Researcher: The target is a BetI-type transcriptional repressor C-terminal domain-containing protein from Pseudomonas, possibly just one domain of it.

Target sequence: MGIEGFKATWQAQIPELSKRIKANWYRQLTAVSASPTPAAATEAALIAKGYLVGLLDAEAIDEPAASLLGGYLVHIEQDVMARLGSS

Starting nanobody, numbered sequentially along the chain: DVQLVESGGGSVQAGGSLRLSCAASGRTSSILAVAWFRQAPGKEREFVVAIYKYNGYTSYADSVKGRFTISVDNAKDTVYLQMNSLKPEDTAVYYCAALAPPRGGGGFEDYWGLGTQVTVSS

Modelled complex:
């Protein structure tokens, strides 16, 4: 199993979300990245984290998937905070 | 662009211990997860352990549970693999890998080190 096998193994922990869940998740990430103030970004990120916990509790995603999606959310939040702080 | 450099490999007798290090540089704040993989001669590369940045979740392959421990020093951007109770079957090249969003966004991209040799003799 080379790099392709690693990607398949690691990618298998990334959820195959339903069309509706995927659209809602993307909408929440967009709300974070488009936030006009740090307070708005924090609020949007907290809402997105709550949605993620709901998906985990409903067993729509597992722990590795939640960990990756949560990390991606934090990454986007950090990027938007850096942008807002450099204005 | 994330760069990963493994170190700490070597030769040890069965039952011994080694600690591997994976030093990350570049876009290290973008790393979402780090894993160790290994490849023995004539075998395919296999998963050993992963650690996820968001919540510290760890996942171990069954063959190493209870013997190997992954840990992170965020101040040094370094991930460690403590390998105890080593067996000849653990002989392999050990690779560090990281997942991060690509520059430009969208999806996940993996980065790999060049590997470090671990040899366990009976």
């Amino acid at each position: 199993m080379g790099i392709e096998g690693f990607k398949a193994t690691w990618q298998a922990q990334i959820p195959e979300l339903s069309k509706r869940i995927k659209a809602n998740w993307y909408r929440q990430l967009t709300a974070v990245s488009a936030s006009p103030t740090p307070a708005a970004a924090t609020e949007a990120a907290l809402i997105a984290k709550g949605y993620l916990v709901g998906l985990l509790d409903a067993e729509a995603i597992d722990e590795p998937a939640a960990s990756l999606l949560g990390g991606y959310l934090v990454h986007i939040e950090q990027d938007v905070m850096a942008r807002l702080g450099s204005s | 662009d994330v760069q990963l450099v493994e170190s700490g490999g070597g030769s040890v007798q069965a039952g011994g211990s080694l600690r591997l290090s994976c030093a990350a540089s570049g876009r290290t704040s973008s790393i979402l997860a780090v894993a160790w993989f290994r490849q023995a001669p004539g075998k395919e590369r296999e998963f050993v352990v992963a650690i996820y940045k968001y919540n510290g979740y760890t996942s171990y392959a069954d063959s190493v549970k209870g013997r190997f421990t992954i840990s992170v020093d965020n101040a040094k951007d370094t991930v460690y693999l403590q390998m105890n109770s080593l067996k000849p079957e653990d002989t392999a090249v050990y690779y560090c890998a990281a997942l991060a969003p690509p520059r430009g966004g969208g999806g996940f991209e993996d980065y790999w080190g060049l590997g470090t040799q671990v040899t366990v003799s009976s």

Modeller: The structures and effects on binding all come from prediction, so treat them as plausible estimates and not measurements.

Researcher: What does N55D+A98V do to the nanobody?

Modeller: It is predicted to impair binding severely, and no reliable pose emerges. In the starting design, N55 in CDR2 hydrogen-bonds to the target's S67, while A98 in CDR3 only grazes the target's W10. Aspartate cannot donate a hydrogen bond and brings negative charge near the target's E63, which may matter, though the valine could also contribute.

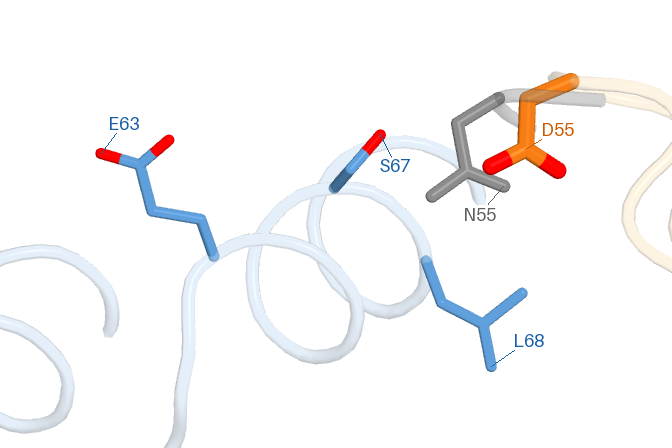
N55D beside the target's E63, S67 and L68, with the old side chain gray, the new one orange and target residues blue. Only one of the repeated predictions is pictured each time, with dashes for its possible hydrogen bonds; the discussion ignores those that don't recur across predictions.

Researcher: And Y54K+N55S, both in CDR2?

Modeller: That candidate ranks far worse than the start, with no dependable pose. Y54 lies against the target's S67, G70, G71 and V74. Glycines leave a flat patch of helix that a ring can cover, and a flexible lysine probably covers it poorly. Serine may also be too short to replace N55's hydrogen bond.

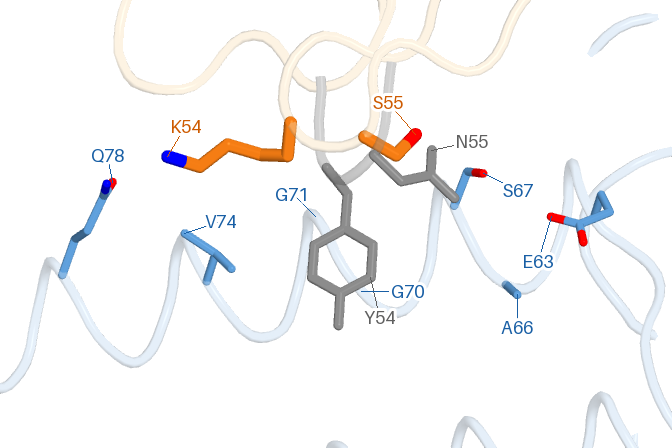
Y54K+N55S laid onto the earlier design's pose, near the target's S67, G70, G71 and V74.

Researcher: How about V34M in CDR1 with L99M+G106W in CDR3?

Modeller: V34M+L99M+G106W is expected to be a much weaker binder. L99 originally rests against the target's W10 and L68, while V34 brushes W10 and G106 brushes the target's Y72. The new placement is too uncertain for contacts to explain the drop, and the starting design stays.

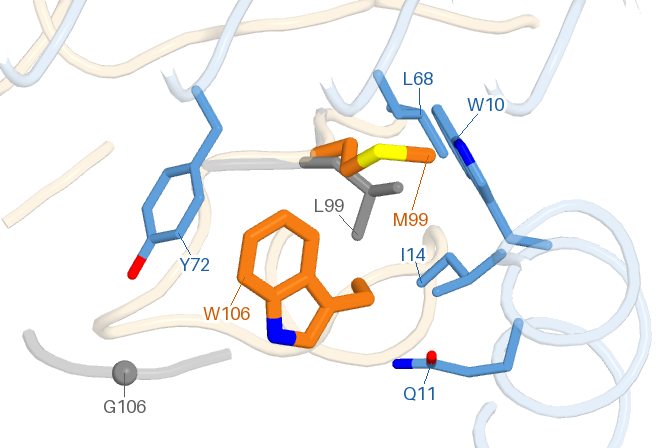
G106W and L99M laid onto the earlier design's pose, with the target's W10, Q11, L68 and Y72.

Researcher: What happens with Y54H+P102R+G105S?

Modeller: It ranks higher and becomes the best design so far. H54 covers the same patch as tyrosine and adds hydrogen bonds to the backbone of the target's S67 and G71. In CDR3, position 102 has no lasting contact either way, and position 105 still only skims the target's Y72. The binder's L32 gains contact with the target's L68, although Y52's hydrogen bond to Q13, F108's contact with I14 and D110's salt bridge with K7 go. Histidine is a plausible source of the gain, but it isn't isolated.

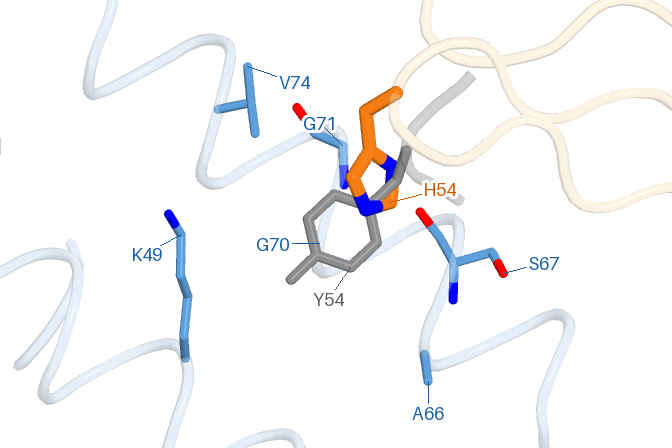
Y54H with the target's S67, G70, G71 and V74.

Researcher: From there, what about L32V+P101Y+G107Y?

Modeller: The candidate ranks far lower and has no trustworthy pose. L32 in CDR1 meets the target's L68, G71 and Y72, and P101 in CDR3 meets Y72 and H75. Valine shortens the reach of the first. Tyrosines in place of a rigid proline and of G107, a flexible glycine at the edge of Y72, may also reshape CDR3.

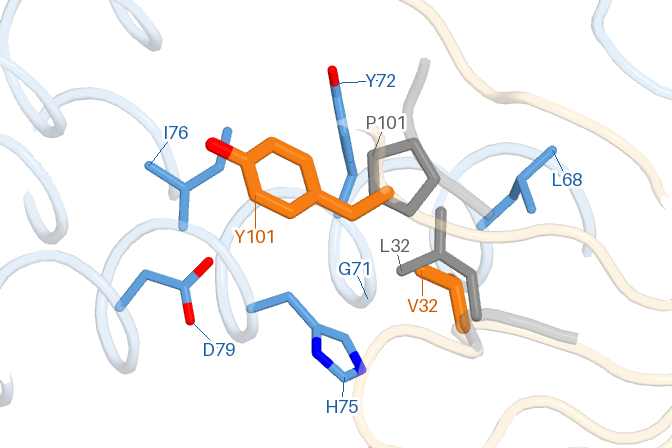
L32V and P101Y near the target's L68, G71, Y72 and H75.

Researcher: And V34A+H54Y+N55D?

Modeller: This is predicted to impair binding sharply, again without a credible pose. It removes the histidine and asparagine that hydrogen-bond to the target's S67, and trims V34 near the target's W10. The start tolerates tyrosine at 54, so suspicion falls on N55D, now in two poor candidates but never alone.

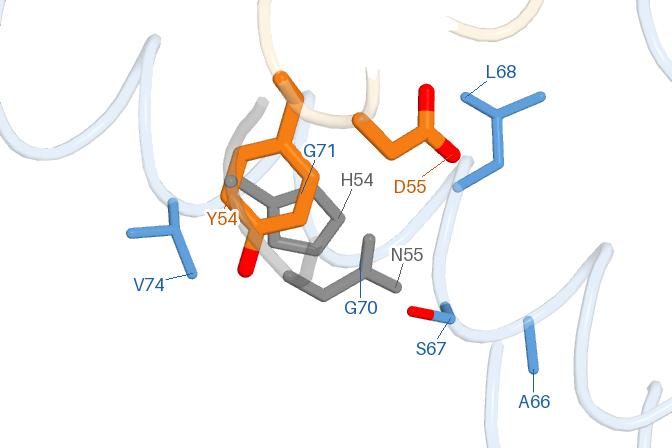
H54Y and N55D near the target's S67, L68, G70 and G71.

Researcher: How does L99M+D110E in CDR3 fare?

Modeller: It is predicted to improve binding, and both mutations carry forward. D110 hardly reaches the target's I3, whereas E110 lies along A8, W10 and Q11 and hydrogen-bonds to the backbone of the last two. Glutamate's extra carbon probably provides the reach. M99 keeps the target's W10 and L68 and trades F6 for Q11. The backbones of the binder's G107 and F108 gain hydrogen bonds to Y72 and Q11 respectively, while H54 loses contact with V74.

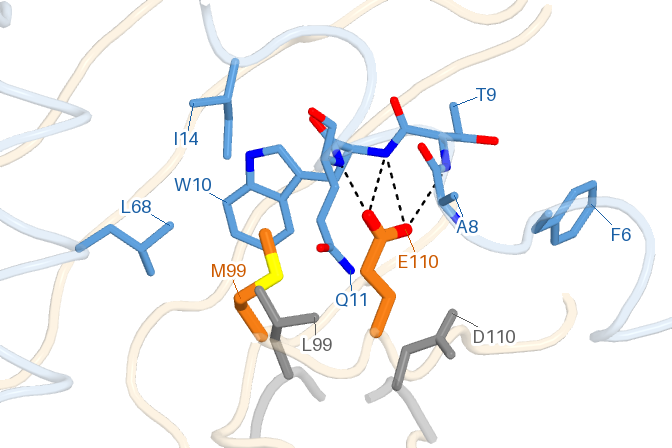
D110E and L99M with the target's A8, W10, Q11 and L68.

Researcher: What does V34M+G106W do on that background?

Modeller: It ranks better, giving a new best design so far. Where G106 only brushes the target's Y72, W106 nestles among Y26, L29, T30, S33, Y72 and I76. It hydrogen-bonds to T30, and its backbone to Y72. A large ring with a hydrogen-bond donor suits this mostly hydrophobic site. The binder's F108 also gains contact with Q11. M34 remains marginal to the target's W10, so the tryptophan is the likelier contributor.

These mutations, together with L99M, rank far worse on the starting design. Their effect evidently depends on the other changes made since.

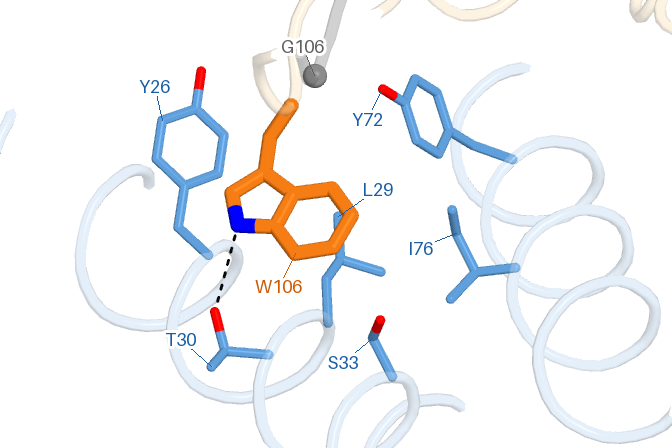
G106W among the target's Y26, L29, T30, S33, Y72 and I76.

Researcher: What about Y52H+H54Y in CDR2?

Modeller: A weaker binder is expected. Y52 spans the target's P64, S67 and L68, while H52 gains a hydrogen bond to S67 but loses P64. Y54 sits farther along the helix, on G71, V74 and H75, and hydrogen-bonds to Q78 instead of the S67 and G71 backbone. The binder's L32 loses L68 and G71, and its F37 loses Q13. The new hydrogen bonds apparently don't repay those losses.

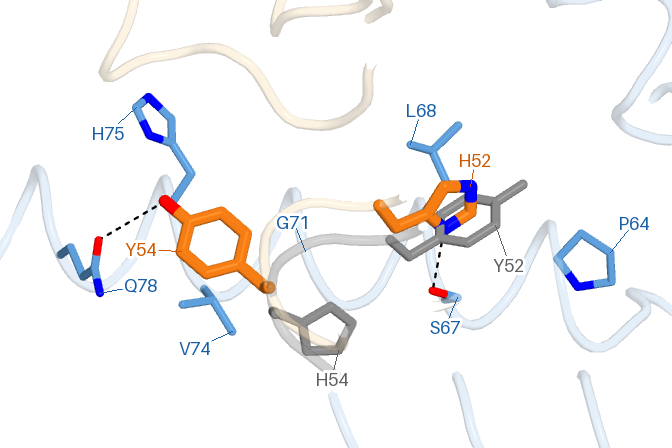
H54Y and Y52H with the target's P64, S67, L68, G71, V74, H75 and Q78.

Researcher: And H54T+A98L+F108S?

Modeller: That ranks much lower, with no convincing pose. Threonine lacks the ring that H54 lays on the target's glycines. Serine removes the F108 ring, which by now touches the target's Q11, L68, L69 and Y72. Either loss could matter, as could added bulk at 98, near the target's W10.

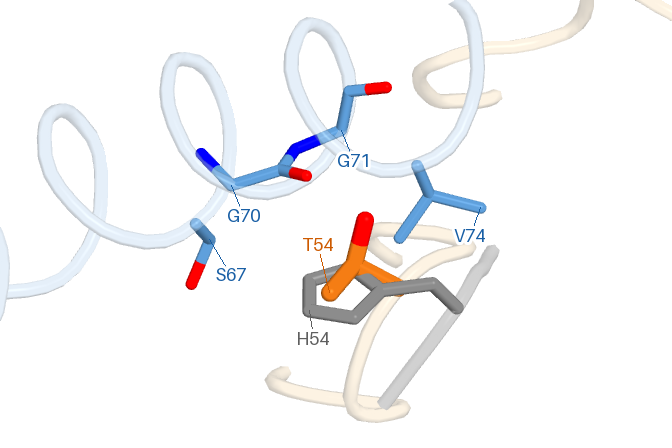
H54T beside the target's S67, G70, G71 and V74.

Researcher: What comes of A98V+A100L in CDR3?

Modeller: It ranks about the same, so neither mutation is kept. Like the alanines, V98 only grazes the target's W10 and L100 makes no steady contact. The binder's E110 shifts a little, toward the target's A8 and T9 and away from Q11. Extra hydrophobic bulk seems to offer little where it hardly meets the target.

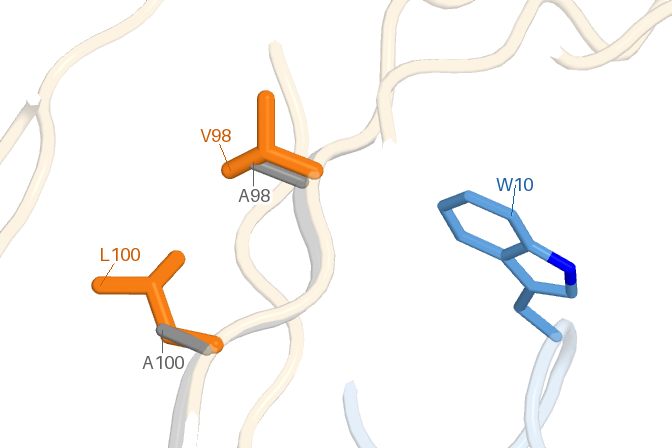
A98V and A100L with the target's W10.

Researcher: How about Y52W+E109S?

Modeller: Binding is predicted to be greatly impaired. W52 keeps tyrosine's contacts with the target's P64, S67 and L68, and even hydrogen-bonds to the P64 backbone. S109 in CDR3 loses only a faint contact with the target's Q11. Elsewhere the binder's A50 loses W10, Y57 loses S67, F37 moves from Q13 to T9, and F47 and M99 gain contacts. The larger ring may shift the fit, but the contacts don't explain so large a drop.

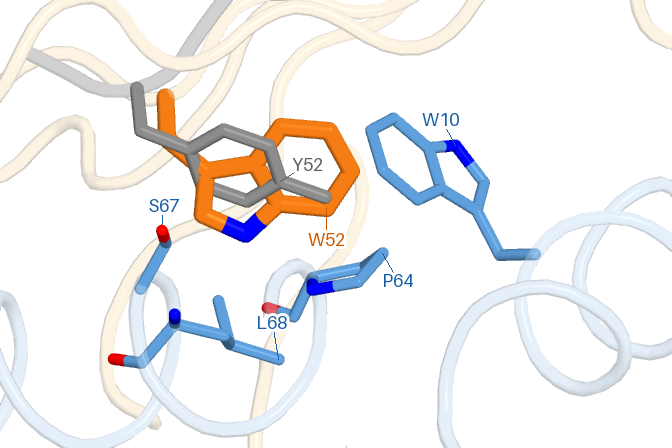
Y52W with the target's W10, P64, S67 and L68.

Researcher: And S30L in CDR1 with P101S+G107E in CDR3?

Modeller: S30L+P101S+G107E ranks worse. Position 30 stays at the fringe of the target's H75. S101 still touches the target's Y72 and replaces proline's packing against H75 with a hydrogen bond. E107 loses the backbone hydrogen bond that glycine makes to Y72, and the binder's A50 and Y57 lose W10 and S67 respectively. The loop may depend on proline and glycine for its shape.

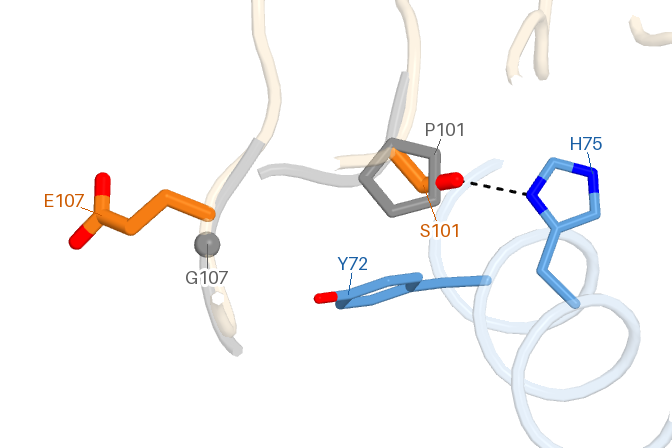
P101S and G107E beside the target's Y72 and H75.

Researcher: What does Y52N+Y57L+G107S give?

Modeller: It is expected to be a far weaker binder, and its pose is unresolved. The two CDR2 tyrosines together cover the target's E63, P64, S67 and L68, and smaller side chains probably leave that stretch of helix poorly covered. Serine at 107 may also disturb the backbone bond to the target's Y72.

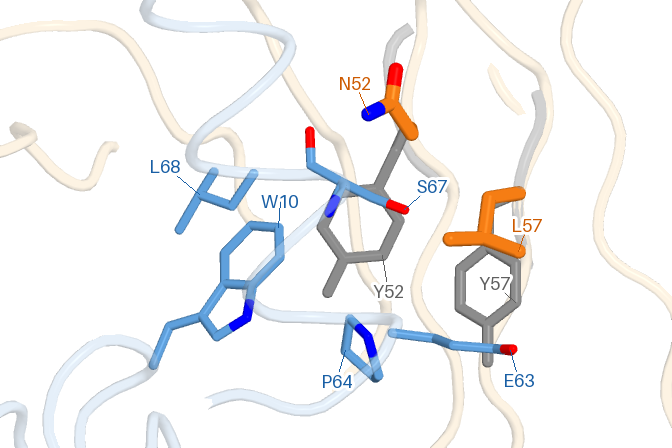
Y52N and Y57L laid onto the earlier design's pose, near the target's E63, P64, S67 and L68.

Researcher: What about L32I+G107N?

Modeller: This candidate ranks lower. Isoleucine, which branches closer to the backbone, keeps the target's G71 and Y72 but misses L68. N107 only skims the target's Y26 and Y72 and, like E107, loses the backbone hydrogen bond. The binder's H54 also loses its bond to the S67 backbone. Glycine may allow a conformation at 107 that other residues resist, though it is never changed alone.

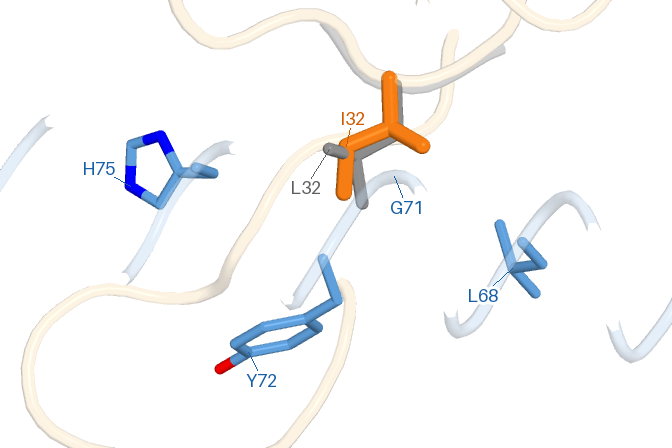
L32I with the target's L68, G71, Y72 and H75.

Researcher: And H54Q+W106T?

Modeller: It ranks far worse. Q54 still touches the target's G70 and G71 but makes neither of histidine's backbone hydrogen bonds. T106 reaches only the target's Y26, giving up the rest of tryptophan's site and its bonds to T30 and Y72. Both the CDR2 and CDR3 contacts shrink, so the blame can't be divided.

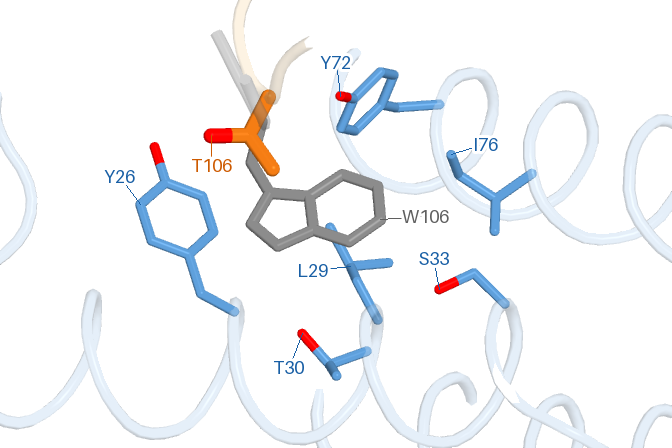
W106T with the target's Y26, L29, T30, S33, Y72 and I76.

Researcher: Which design is best overall?

Modeller: The one carrying V34M+Y54H+L99M+P102R+G105S+G106W+D110E. It ranks far better than the start, and its interface is predicted with confidence.

Final sequence: DVQLVESGGGSVQAGGSLRLSCAASGRTSSILAMAWFRQAPGKEREFVVAIYKHNGYTSYADSVKGRFTISVDNAKDTVYLQMNSLKPEDTAVYYCAAMAPRRGSWGFEEYWGLGTQVTVSS

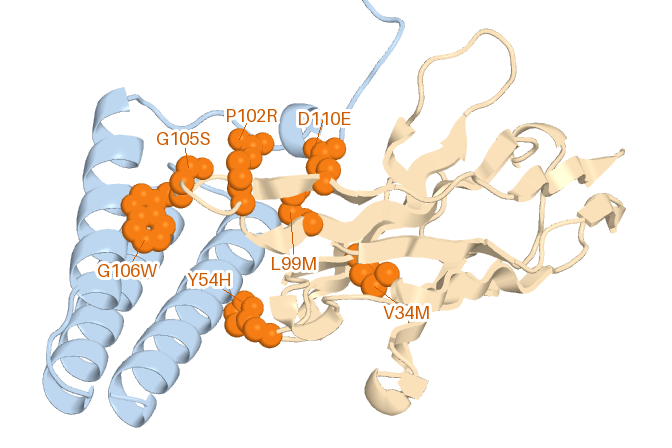
The whole final complex, with the target pale blue, the binder pale orange and side chains that differ from the start as orange spheres.

Researcher: What does this target want from a binder?

Modeller: The predictions favor close coverage of the target's helix from E63 to I76. That means binder tyrosines at 52 and 57, a histidine at 54 bonding to the backbone at the glycine patch, an asparagine at 55 for S67, and a leucine at 32 reaching L68 and Y72. In CDR3, they favor a tryptophan at 106 between the target's Y26 and I76, with P101, G107 and F108 gathered around Y72. The target's W10 and Q11 form another anchor, met by the binder's M99 and E110, with A33, A35, F37, A50 and A97 surrounding W10.

They disfavor candidates that remove those rings, put tryptophan at 52 or aspartate at 55, or replace P101 or G107, and extra bulk at 98 and 100 brings no predicted gain. Since the mutations come in groups, each preference is an inference, and it may hold only alongside the rest of this design.